# Side-chain replacements in an antibody Fv modeled against a bacterial DUF433 protein

A histidine, set in a loop just after a tyrosine and a serine, marked the site addressed on this bacterial DUF433 domain-containing protein. In the starting model, both chains of the antibody Fv converged on it. All structures and effects on binding described here were computed, and none was tested experimentally.

Target sequence: MIDRITANPRILGGKPIIRGTRLSVEFILDLLASDVTEEEILEDYSHLTKDDIHACLRYAARSCKNEIYVEFGSVAA

Starting heavy and light variable domains: VH: EVKLVESGGGLVKPGGSLKLSCTASGISIRHLYLSWVRQIPEKRLEWVASIDHEGFAEYPDSVKGRFTISRDNVRNILYLQMSSLRSEDTALYYCARGMDLRYWGQGTLVTVSS VL: DIVMTQAAFSNPVTLGTSASISCRSTKSVVDFNGKTFLYWYLQKPGQSPQLLIYQLSNRFSGVPDRFSSSGSGTDFTLRISRVEAEDVGVYYCAQSLNEPTTFGGGTKLEIK

Structure prediction before any mutation:
């Protein structure tokens, strides 16, 4: 399960990526948010596994842990 | 229906240049992994270029430095710019989708001859 | 680079019988997760290649169950039970474990 997500400063400027690939956590999340299914992702990116996609989700969830969003009043355009 | 259609093939002299296009319909190429594969008449298939969603390209040594793959995500077109063409580049050129080449176009013929 | 080797012709088969097409790789095409990156493509006369089998044994959408594939990390076999006239063409194996992706030279299926 463990260290499927890594960063390499020479790859995508150090964005979190799936180990051994150039696929960022951000890219996988954007696909899922665009209604691309896990199965469809694995069809186009066949070197990935379900565990790799789930690792991206867990990484994102962990990044949100203990973060507090504070909105400064109502936003005036 | 998803379709890939190649164009831009033709007859060209050794040392010449040619730009191939692969037009996709029924799907946006924005997030796809895309490749060019060529087929020497009646026989061998050879991968010649791939490009990922970020524009990172890879090539075999046989074409590296002479061919450039690129993508126009707005027009939904994949390109292959070929330069310094040689007779051994004569082939039917296909575009293909996915890291495992799941979907193929019909191909466009490039003939390099004096 | 991983070299994929196929015989250029299969033994001719009678319609309705079984055919086998072999493929060998110079290195294992199995990744550290045990996934086998072996693929089979069919090119029918006058057509572009079409995917038949992905990742060793999975039939692509629309491929009849009379097509099957098995093998080890370096030796692979495509089996076609009950061969039909529409099965005529050239069968290519390929690997995508390591770049560059490489193809076998193709095996032409012949019918008696």
């Amino acid at each position: 399960m463990i260290d499927r997500i890594t960063a390499n400063p020479r790859i995508l400027g150090g964005k979190p990526i799936i180990r051994g690939t150039r696929l960022s956590v951000e890219f996988i999340l954007d696909l899922l948010a665009s209604d691309v299914t896990e199965e469809e992702i694995l069809e186009d990116y066949s070197h990935l596994t379900k565990d790799d996609i789930h690792a991206c989700l867990r990484y994102a969830a962990r990044s949100c842990k203990n973060e507090i969003y504070v909105e400064f009043g109502s936003v005036a355009a | 229906e998803v379709k890939l259609v190649e164009s831009g093939g033709g007859l060209v002299k050794p040392g010449g240049s040619l730009k191939l296009s692969c037009t996709a319909s029924g799907i946006s190429i924005r997030h796809l992994y895309l490749s060019w594969v060529r087929q020497i008449p009646e026989k061998r298939l050879e991968w010649v270029a791939s490009i990922d969603h970020e524009g990172f390209a890879e090539y075999p040594d046989s074409v590296k430095g002479r061919f450039t793959i690129s993508r126009d995500n707005v027009r939904n077109i994949l390109y292959l710019q070929m330069s310094s063409l040689r007779s051994e580049d004569t082939a039917l050129y296909y575009c293909a989708r996915g890291m495992d080449l799941r979907y193929w176009g019909q191909g466009t013929l490039v003939t390099v001859s004096s | 680079d991983i070299v994929m080797t196929q015989a250029a012709f299969s033994n001719p088969v009678t319609l309705g019988t079984s055919a086998s097409i072999s493929c060998r790789s110079t290195k294992s095409v199995v990744d550290f997760n045990g996934k086998t990156f072996l693929y089979w493509y069919l090119q029918k006369p006058g057509q572009s290649p079409q995917l038949l089998i992905y990742q060793l044994s999975n039939r692509f959408s629309g491929v009849p169950d009379r097509f099957s594939s098995s093998g080890s990390g370096t030796d692979f076999t495509l089996r076609i039970s009950r061969v039909e006239a529409e099965d005529v063409g050239v069968y290519y194996c390929a690997q995508s474990l390591n770049e560059p992706t490489t193809f076998g030279g193709g095996t032409k299926l012949e019918i008696k």

Residues were numbered sequentially along each chain, without an antibody numbering scheme. At the outset, the heavy chain met target Leu12, Arg22, Phe27, Leu31 and the stretch from Glu43 to His47, while the light chain met target Ser46 to Leu48. Each candidate was built from the running best and compared with it.

## Light p.Leu97Pro

Light p.Leu97Pro, applied to the starting Fv, yielded a binder predicted to be equivalent to it. Neither leucine nor proline at this CDR-L3 position made steady contact with the target. The neighboring light Ser96 lost its backbone hydrogen bond to target His47, possibly because proline constrained the loop, but the loss carried no evident cost. The starting design remained the running best.

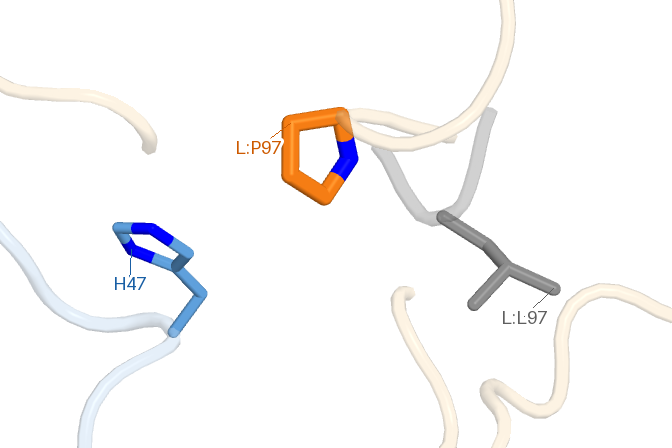
Light p.Leu97Pro near target His47, with the earlier binder laid onto the new pose, the old side chain in gray, the new one in orange and target residues in blue. Here and below, any dashes link polar atoms that lie close in one sampled model; the text follows the consensus of the predictions, so the two can differ.

## Heavy p.Leu32Glu/light p.Tyr39His

The binder with heavy p.Leu32Glu/light p.Tyr39His was predicted to be a far weaker hit than the running best. Heavy Leu32 in CDR-H1 had only grazed target Asp44 and Tyr45, and light Tyr39 in CDR-L1 had only grazed target Ser46. The candidate could not be placed reliably on the target, so no new contacts could be read. A carboxylate near target Asp44 may have been repelled, or either replacement may have disturbed the loops; their effects were not separated. The pair was discarded.

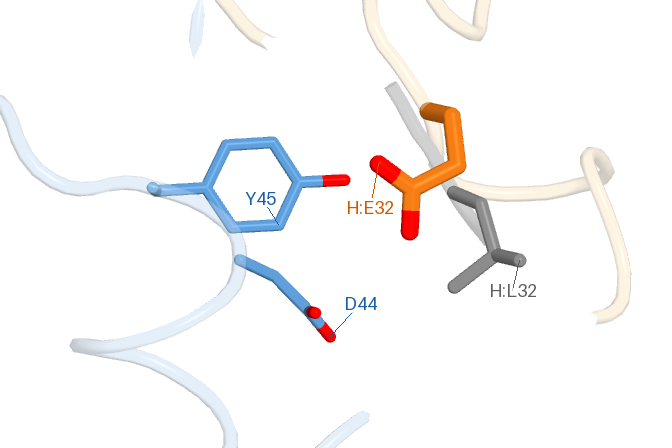
Heavy p.Leu32Glu with target Asp44 and Tyr45.

## Heavy p.Gly98Ala

For heavy p.Gly98Ala, computed affinity was similar to that of the running best. The glycine in CDR-H3 had scarcely reached target Asp44, whereas the alanine rested against it. Heavy Leu32 and Arg97 also settled against that aspartate, and heavy Arg97 gained a salt bridge to target Glu43. A methyl group evidently fitted here, but the added contacts brought no clear advantage, and the glycine was kept.

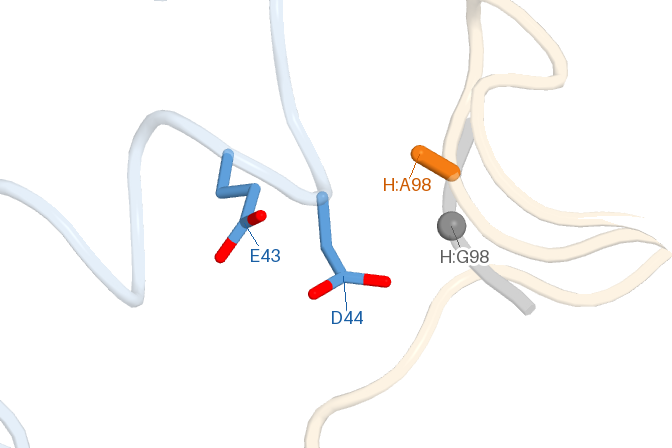
Heavy p.Gly98Ala with target Glu43 and Asp44.

## Light p.Phe37Met/p.Glu99Leu

Light p.Phe37Met/p.Glu99Leu led to a predicted gain in affinity. Light Phe37 in CDR-L1 had lain against target His47, while the methionine made no steady contact in this model. Light position 99, in CDR-L3, had no steady contact as either glutamate or leucine. Nearby, light Lys35 gained a hydrogen bond to the backbone of target Ser46.

A flexible methionine may have let CDR-L1 settle differently, and removing a negative charge may have suited a site bearing acidic residues. Neither replacement was tested alone, so neither could be credited. Both were carried forward in the new running best.

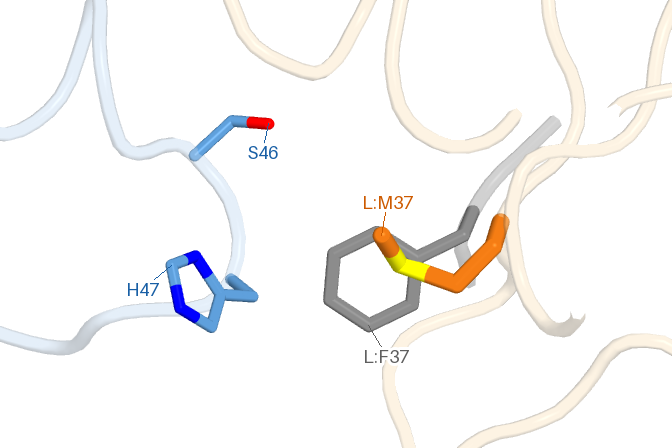
Light p.Phe37Met with target Ser46 and His47.

## Heavy p.Phe56Val

Heavy p.Phe56Val was flagged as probably looser than the running best in the prediction. The phenylalanine in CDR-H2 had lain against target Arg22, which also formed a salt bridge with heavy Asp52. Valine still touched the arginine, but offered less surface and no aromatic face. Because aromatic rings interact favorably with guanidinium groups, the quality of the contact may have declined. The phenylalanine was retained.

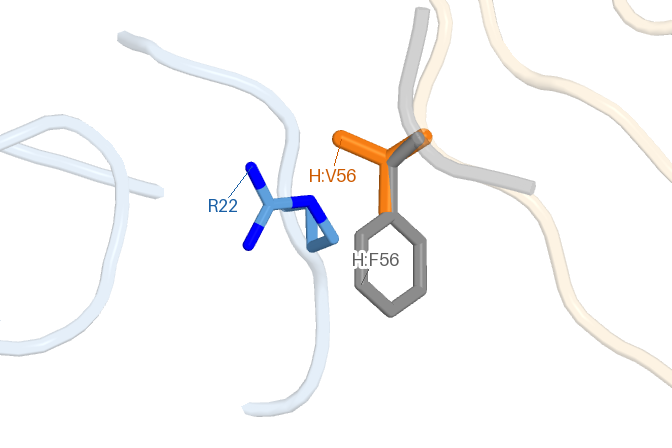
Heavy p.Phe56Val with target Arg22.

## Light p.Asn33Thr

When light p.Asn33Thr was introduced, modeled affinity for the target fell. In the running best, this CDR-L1 asparagine leaned on target Thr49, whereas threonine had no steady partner. The shorter, β-branched side chain may have lacked the reach or altered the local shape of the loop. The replacement was not kept.

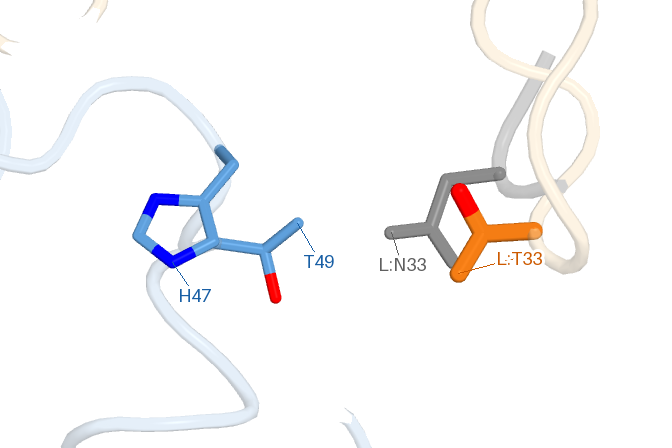
Light p.Asn33Thr with target His47 and Thr49.

## Heavy p.His31Lys/p.Asp100Glu

Heavy p.His31Lys/p.Asp100Glu yielded a binder predicted to be looser than the running best. Lysine in CDR-H1 preserved the histidine's packing against target Phe27 and Leu31 and its backbone hydrogen bond to target Tyr45. It also added a salt bridge to target Asp30 and a hydrogen bond to target Ser34. In CDR-H3, glutamate touched target Ser46 as the aspartate had.

These contacts did not explain the decline, which could not be assigned to either replacement. In general, exposed polar interactions may fail to repay the cost of desolvating and ordering a long side chain. Both were dropped.

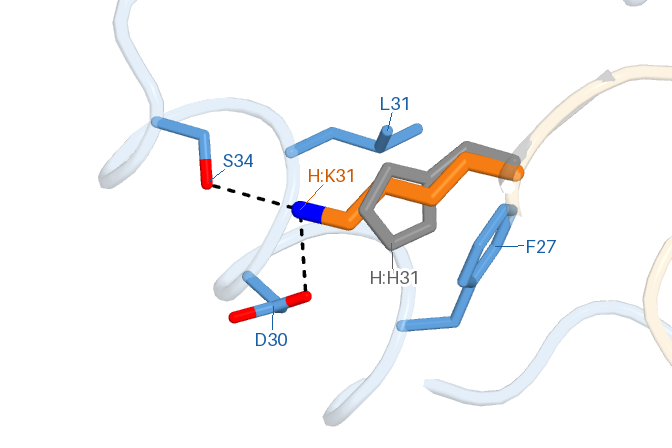
Heavy p.His31Lys with target Phe27, Asp30, Leu31 and Ser34.

## Light p.Lys35Arg

The binder with light p.Lys35Arg was a stronger predicted hit than the running best. The CDR-L1 lysine had donated hydrogen bonds to the backbone of target Ser46 and Leu48. Arginine maintained these and also engaged the backbone of target His47. Its broad guanidinium group, with donors pointing in several directions, probably matched the loop's carbonyl oxygens better than a single ammonium group could. This candidate became the running best.

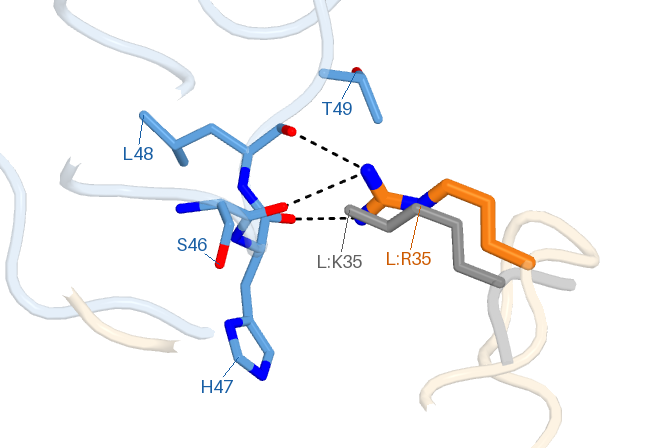
Light p.Lys35Arg with target Ser46, His47, Leu48 and Thr49.

## Heavy p.Met99Gln

For heavy p.Met99Gln, computed affinity was higher than that of the running best. The CDR-H3 methionine had nestled against target Tyr45 and His47, while its main chain hydrogen-bonded to that of target Asp44. Glutamine kept all of this and added hydrogen bonds to the backbone of target Ser46 and His47. Being similar in length, it apparently filled the same space while its amide satisfied polar groups that a thioether could not. It was carried forward in the new running best.

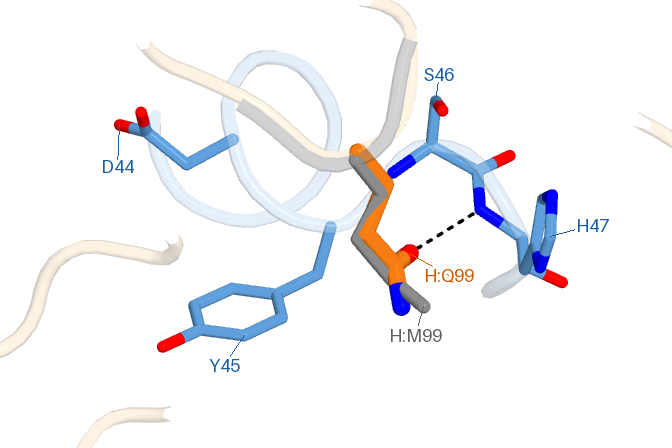
Heavy p.Met99Gln with target Asp44, Tyr45, Ser46 and His47.

## Light p.Ser96Asn

Light p.Ser96Asn led to predicted parity with the running best. By this stage, the CDR-L3 serine hydrogen-bonded to target His47 through both its backbone and its side chain. Asparagine preserved only the backbone interaction, suggesting that the hydroxyl contributed little net binding energy. The serine stayed in place.

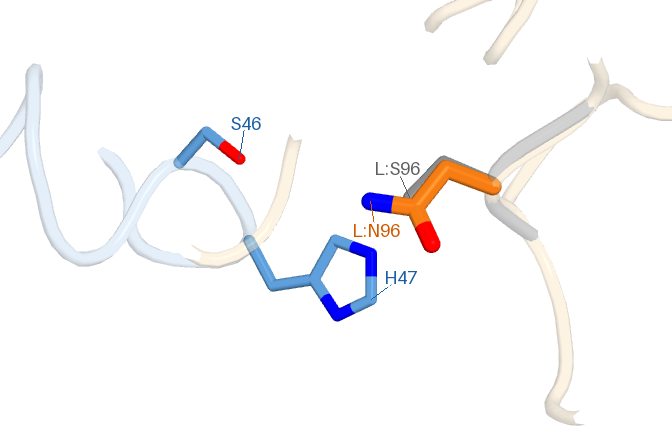
Light p.Ser96Asn with target Ser46 and His47.

## Heavy p.His31Ser

Heavy p.His31Ser was flagged as probably indistinguishable from the running best in predicted affinity. Serine retained the contact with target Phe27 and the backbone hydrogen bond to target Tyr45, but no longer reached target Leu31. Light Asn33 also lost its contact with target Thr49. The imidazole therefore seemed dispensable, and the result cautioned against attributing the earlier light p.Asn33Thr decline solely to that Thr49 contact. The running best was unchanged.

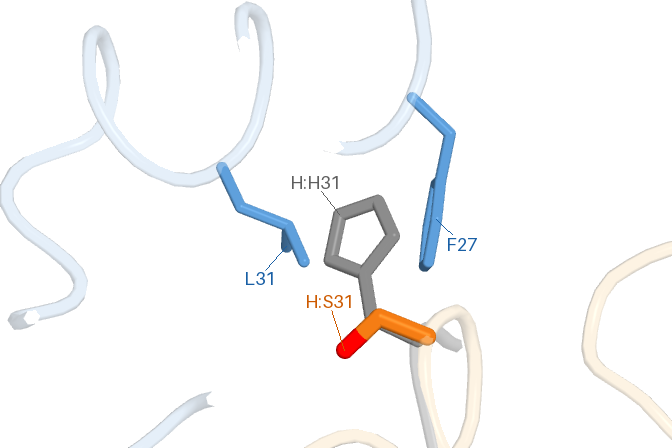
Heavy p.His31Ser with target Phe27 and Leu31.

## Light p.Arg35Ser

When light p.Arg35Ser was introduced, modeled affinity fell sharply. The arginine's hydrogen bonds to the backbone of target Ser46, His47 and Leu48 all disappeared, and serine found no steady partner. Together with the lysine comparison, this suggested that the position needed a long, positively charged donor able to span the gap to the loop. The arginine was retained.

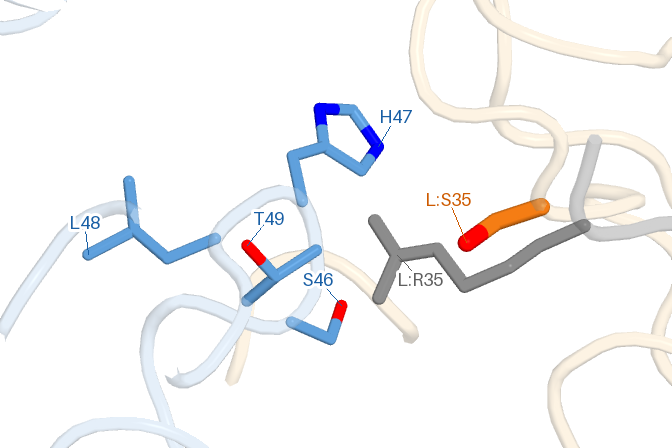
Light p.Arg35Ser with target Ser46, His47, Leu48 and Thr49.

## Heavy p.Tyr33Glu

Heavy p.Tyr33Glu yielded a binder predicted to be much looser than the running best. The CDR-H1 tyrosine had sat against target Tyr45, which glutamate only brushed. Heavy Gln99 also lost its packing against that tyrosine and its hydrogen bonds to the backbone of target Ser46 and His47.

New hydrogen bonds from heavy Asp100 to target Ser46 and from heavy Tyr103 to target Glu43 did not compensate, nor did a contact between light Phe32 and target Arg19. The ring probably helped organize the center of the interface, and a negative charge near target Asp44 may have added to the penalty. The candidate was set aside.

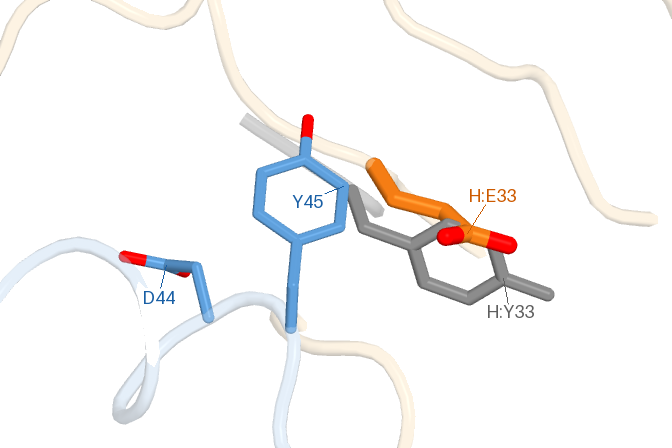
Heavy p.Tyr33Glu with target Asp44 and Tyr45.

## Heavy p.His31Leu/p.Gly98Asn

The binder with heavy p.His31Leu/p.Gly98Asn was a far weaker predicted hit than the running best. Leucine reproduced the histidine's contacts with target Phe27, Leu31 and Tyr45. Asparagine pressed against target Asp44 and hydrogen-bonded to it, where glycine had hardly made contact. Heavy Tyr103 gained a hydrogen bond to target Glu43, while light Ser96 lost its side-chain bond to target His47.

These changes did not account for so large a decline. Crowding at heavy position 98, which had tolerated the smaller alanine, was one possibility, but an effect of the leucine could not be excluded. Neither replacement was kept.

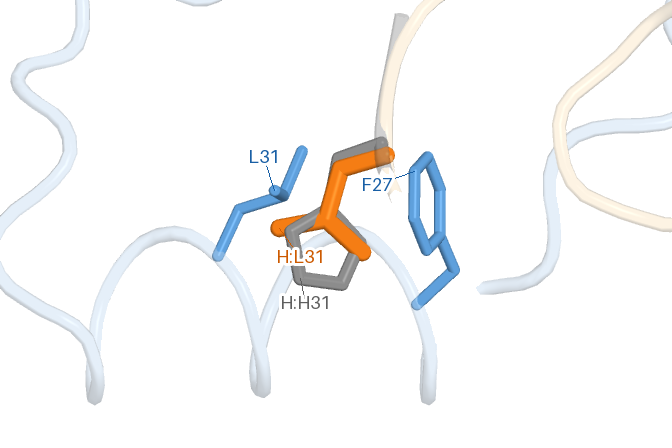
Heavy p.His31Leu with target Phe27 and Leu31.

## Heavy p.Phe56Asp

For heavy p.Phe56Asp, computed affinity was lower than that of the running best. Aspartate stayed in contact with target Arg22 and added a salt bridge to it. That arginine was already paired with heavy Asp52, however, so another carboxylate may have offered little. As with valine, loss of the broad aromatic face was a plausible cause. The phenylalanine remained.

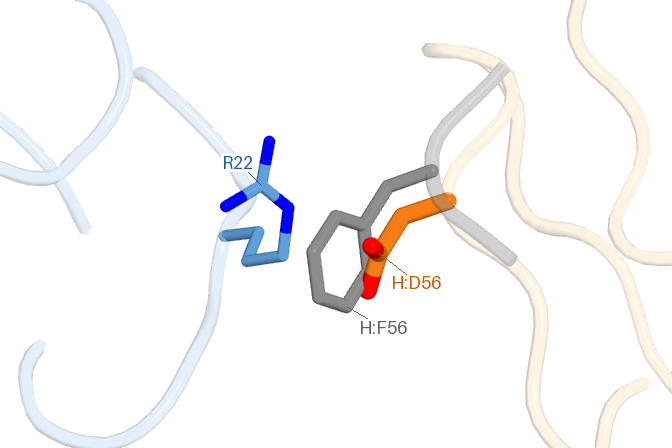
Heavy p.Phe56Asp with target Arg22.

## The resulting design and the preferences of the target

The best design overall combined heavy p.Met99Gln with light p.Lys35Arg/p.Phe37Met/p.Glu99Leu. It was predicted to bind far better than the starting Fv, although confidence in its modeled interface was only moderate. In this model, light Met37 did lie against target His47.

Final heavy and light variable domains: VH: EVKLVESGGGLVKPGGSLKLSCTASGISIRHLYLSWVRQIPEKRLEWVASIDHEGFAEYPDSVKGRFTISRDNVRNILYLQMSSLRSEDTALYYCARGQDLRYWGQGTLVTVSS VL: DIVMTQAAFSNPVTLGTSASISCRSTKSVVDFNGRTMLYWYLQKPGQSPQLLIYQLSNRFSGVPDRFSSSGSGTDFTLRISRVEAEDVGVYYCAQSLNLPTTFGGGTKLEIK

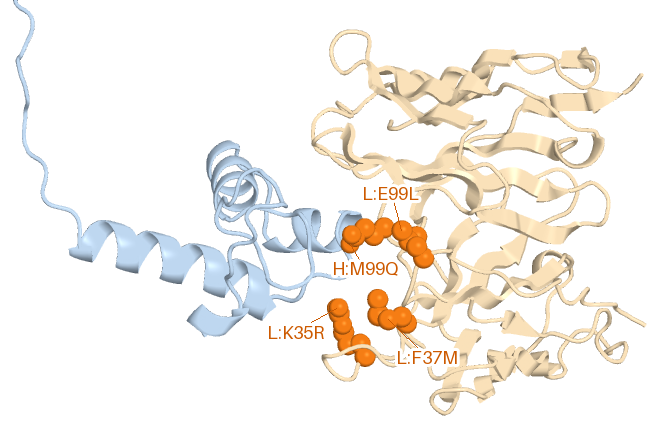
The whole final complex, with the target in pale blue, the binder in pale orange and side chains differing from the start as orange spheres.

The predictions favored, above all, long hydrogen-bonding side chains directed at the backbone of target Ser46 to Leu48: arginine at light 35 and glutamine at heavy 99. They also favored aromatic rings at heavy 33, against target Tyr45, and heavy 56, against target Arg22. Asparagine was preferred to threonine at light 33, and light Met37 and Leu99 were supported only as a pair. Salt bridges from heavy Asp52 to target Arg22 and from heavy Arg97 to target Asp44 were present in both the starting and final models, but were never tested by replacement.

Serine at heavy 31, alanine at heavy 98, asparagine at light 96 and proline at light 97 were each tolerated without predicted benefit. The models argued against shortening light 35 to serine or exchanging either aromatic ring for an acid and, less certainly, against placing a carboxylate or a bulkier group beside target Asp44. Additional salt bridges did not by themselves improve predicted binding; the clearest gains came from hydrogen bonds to the target loop's backbone, added while the existing packing was preserved.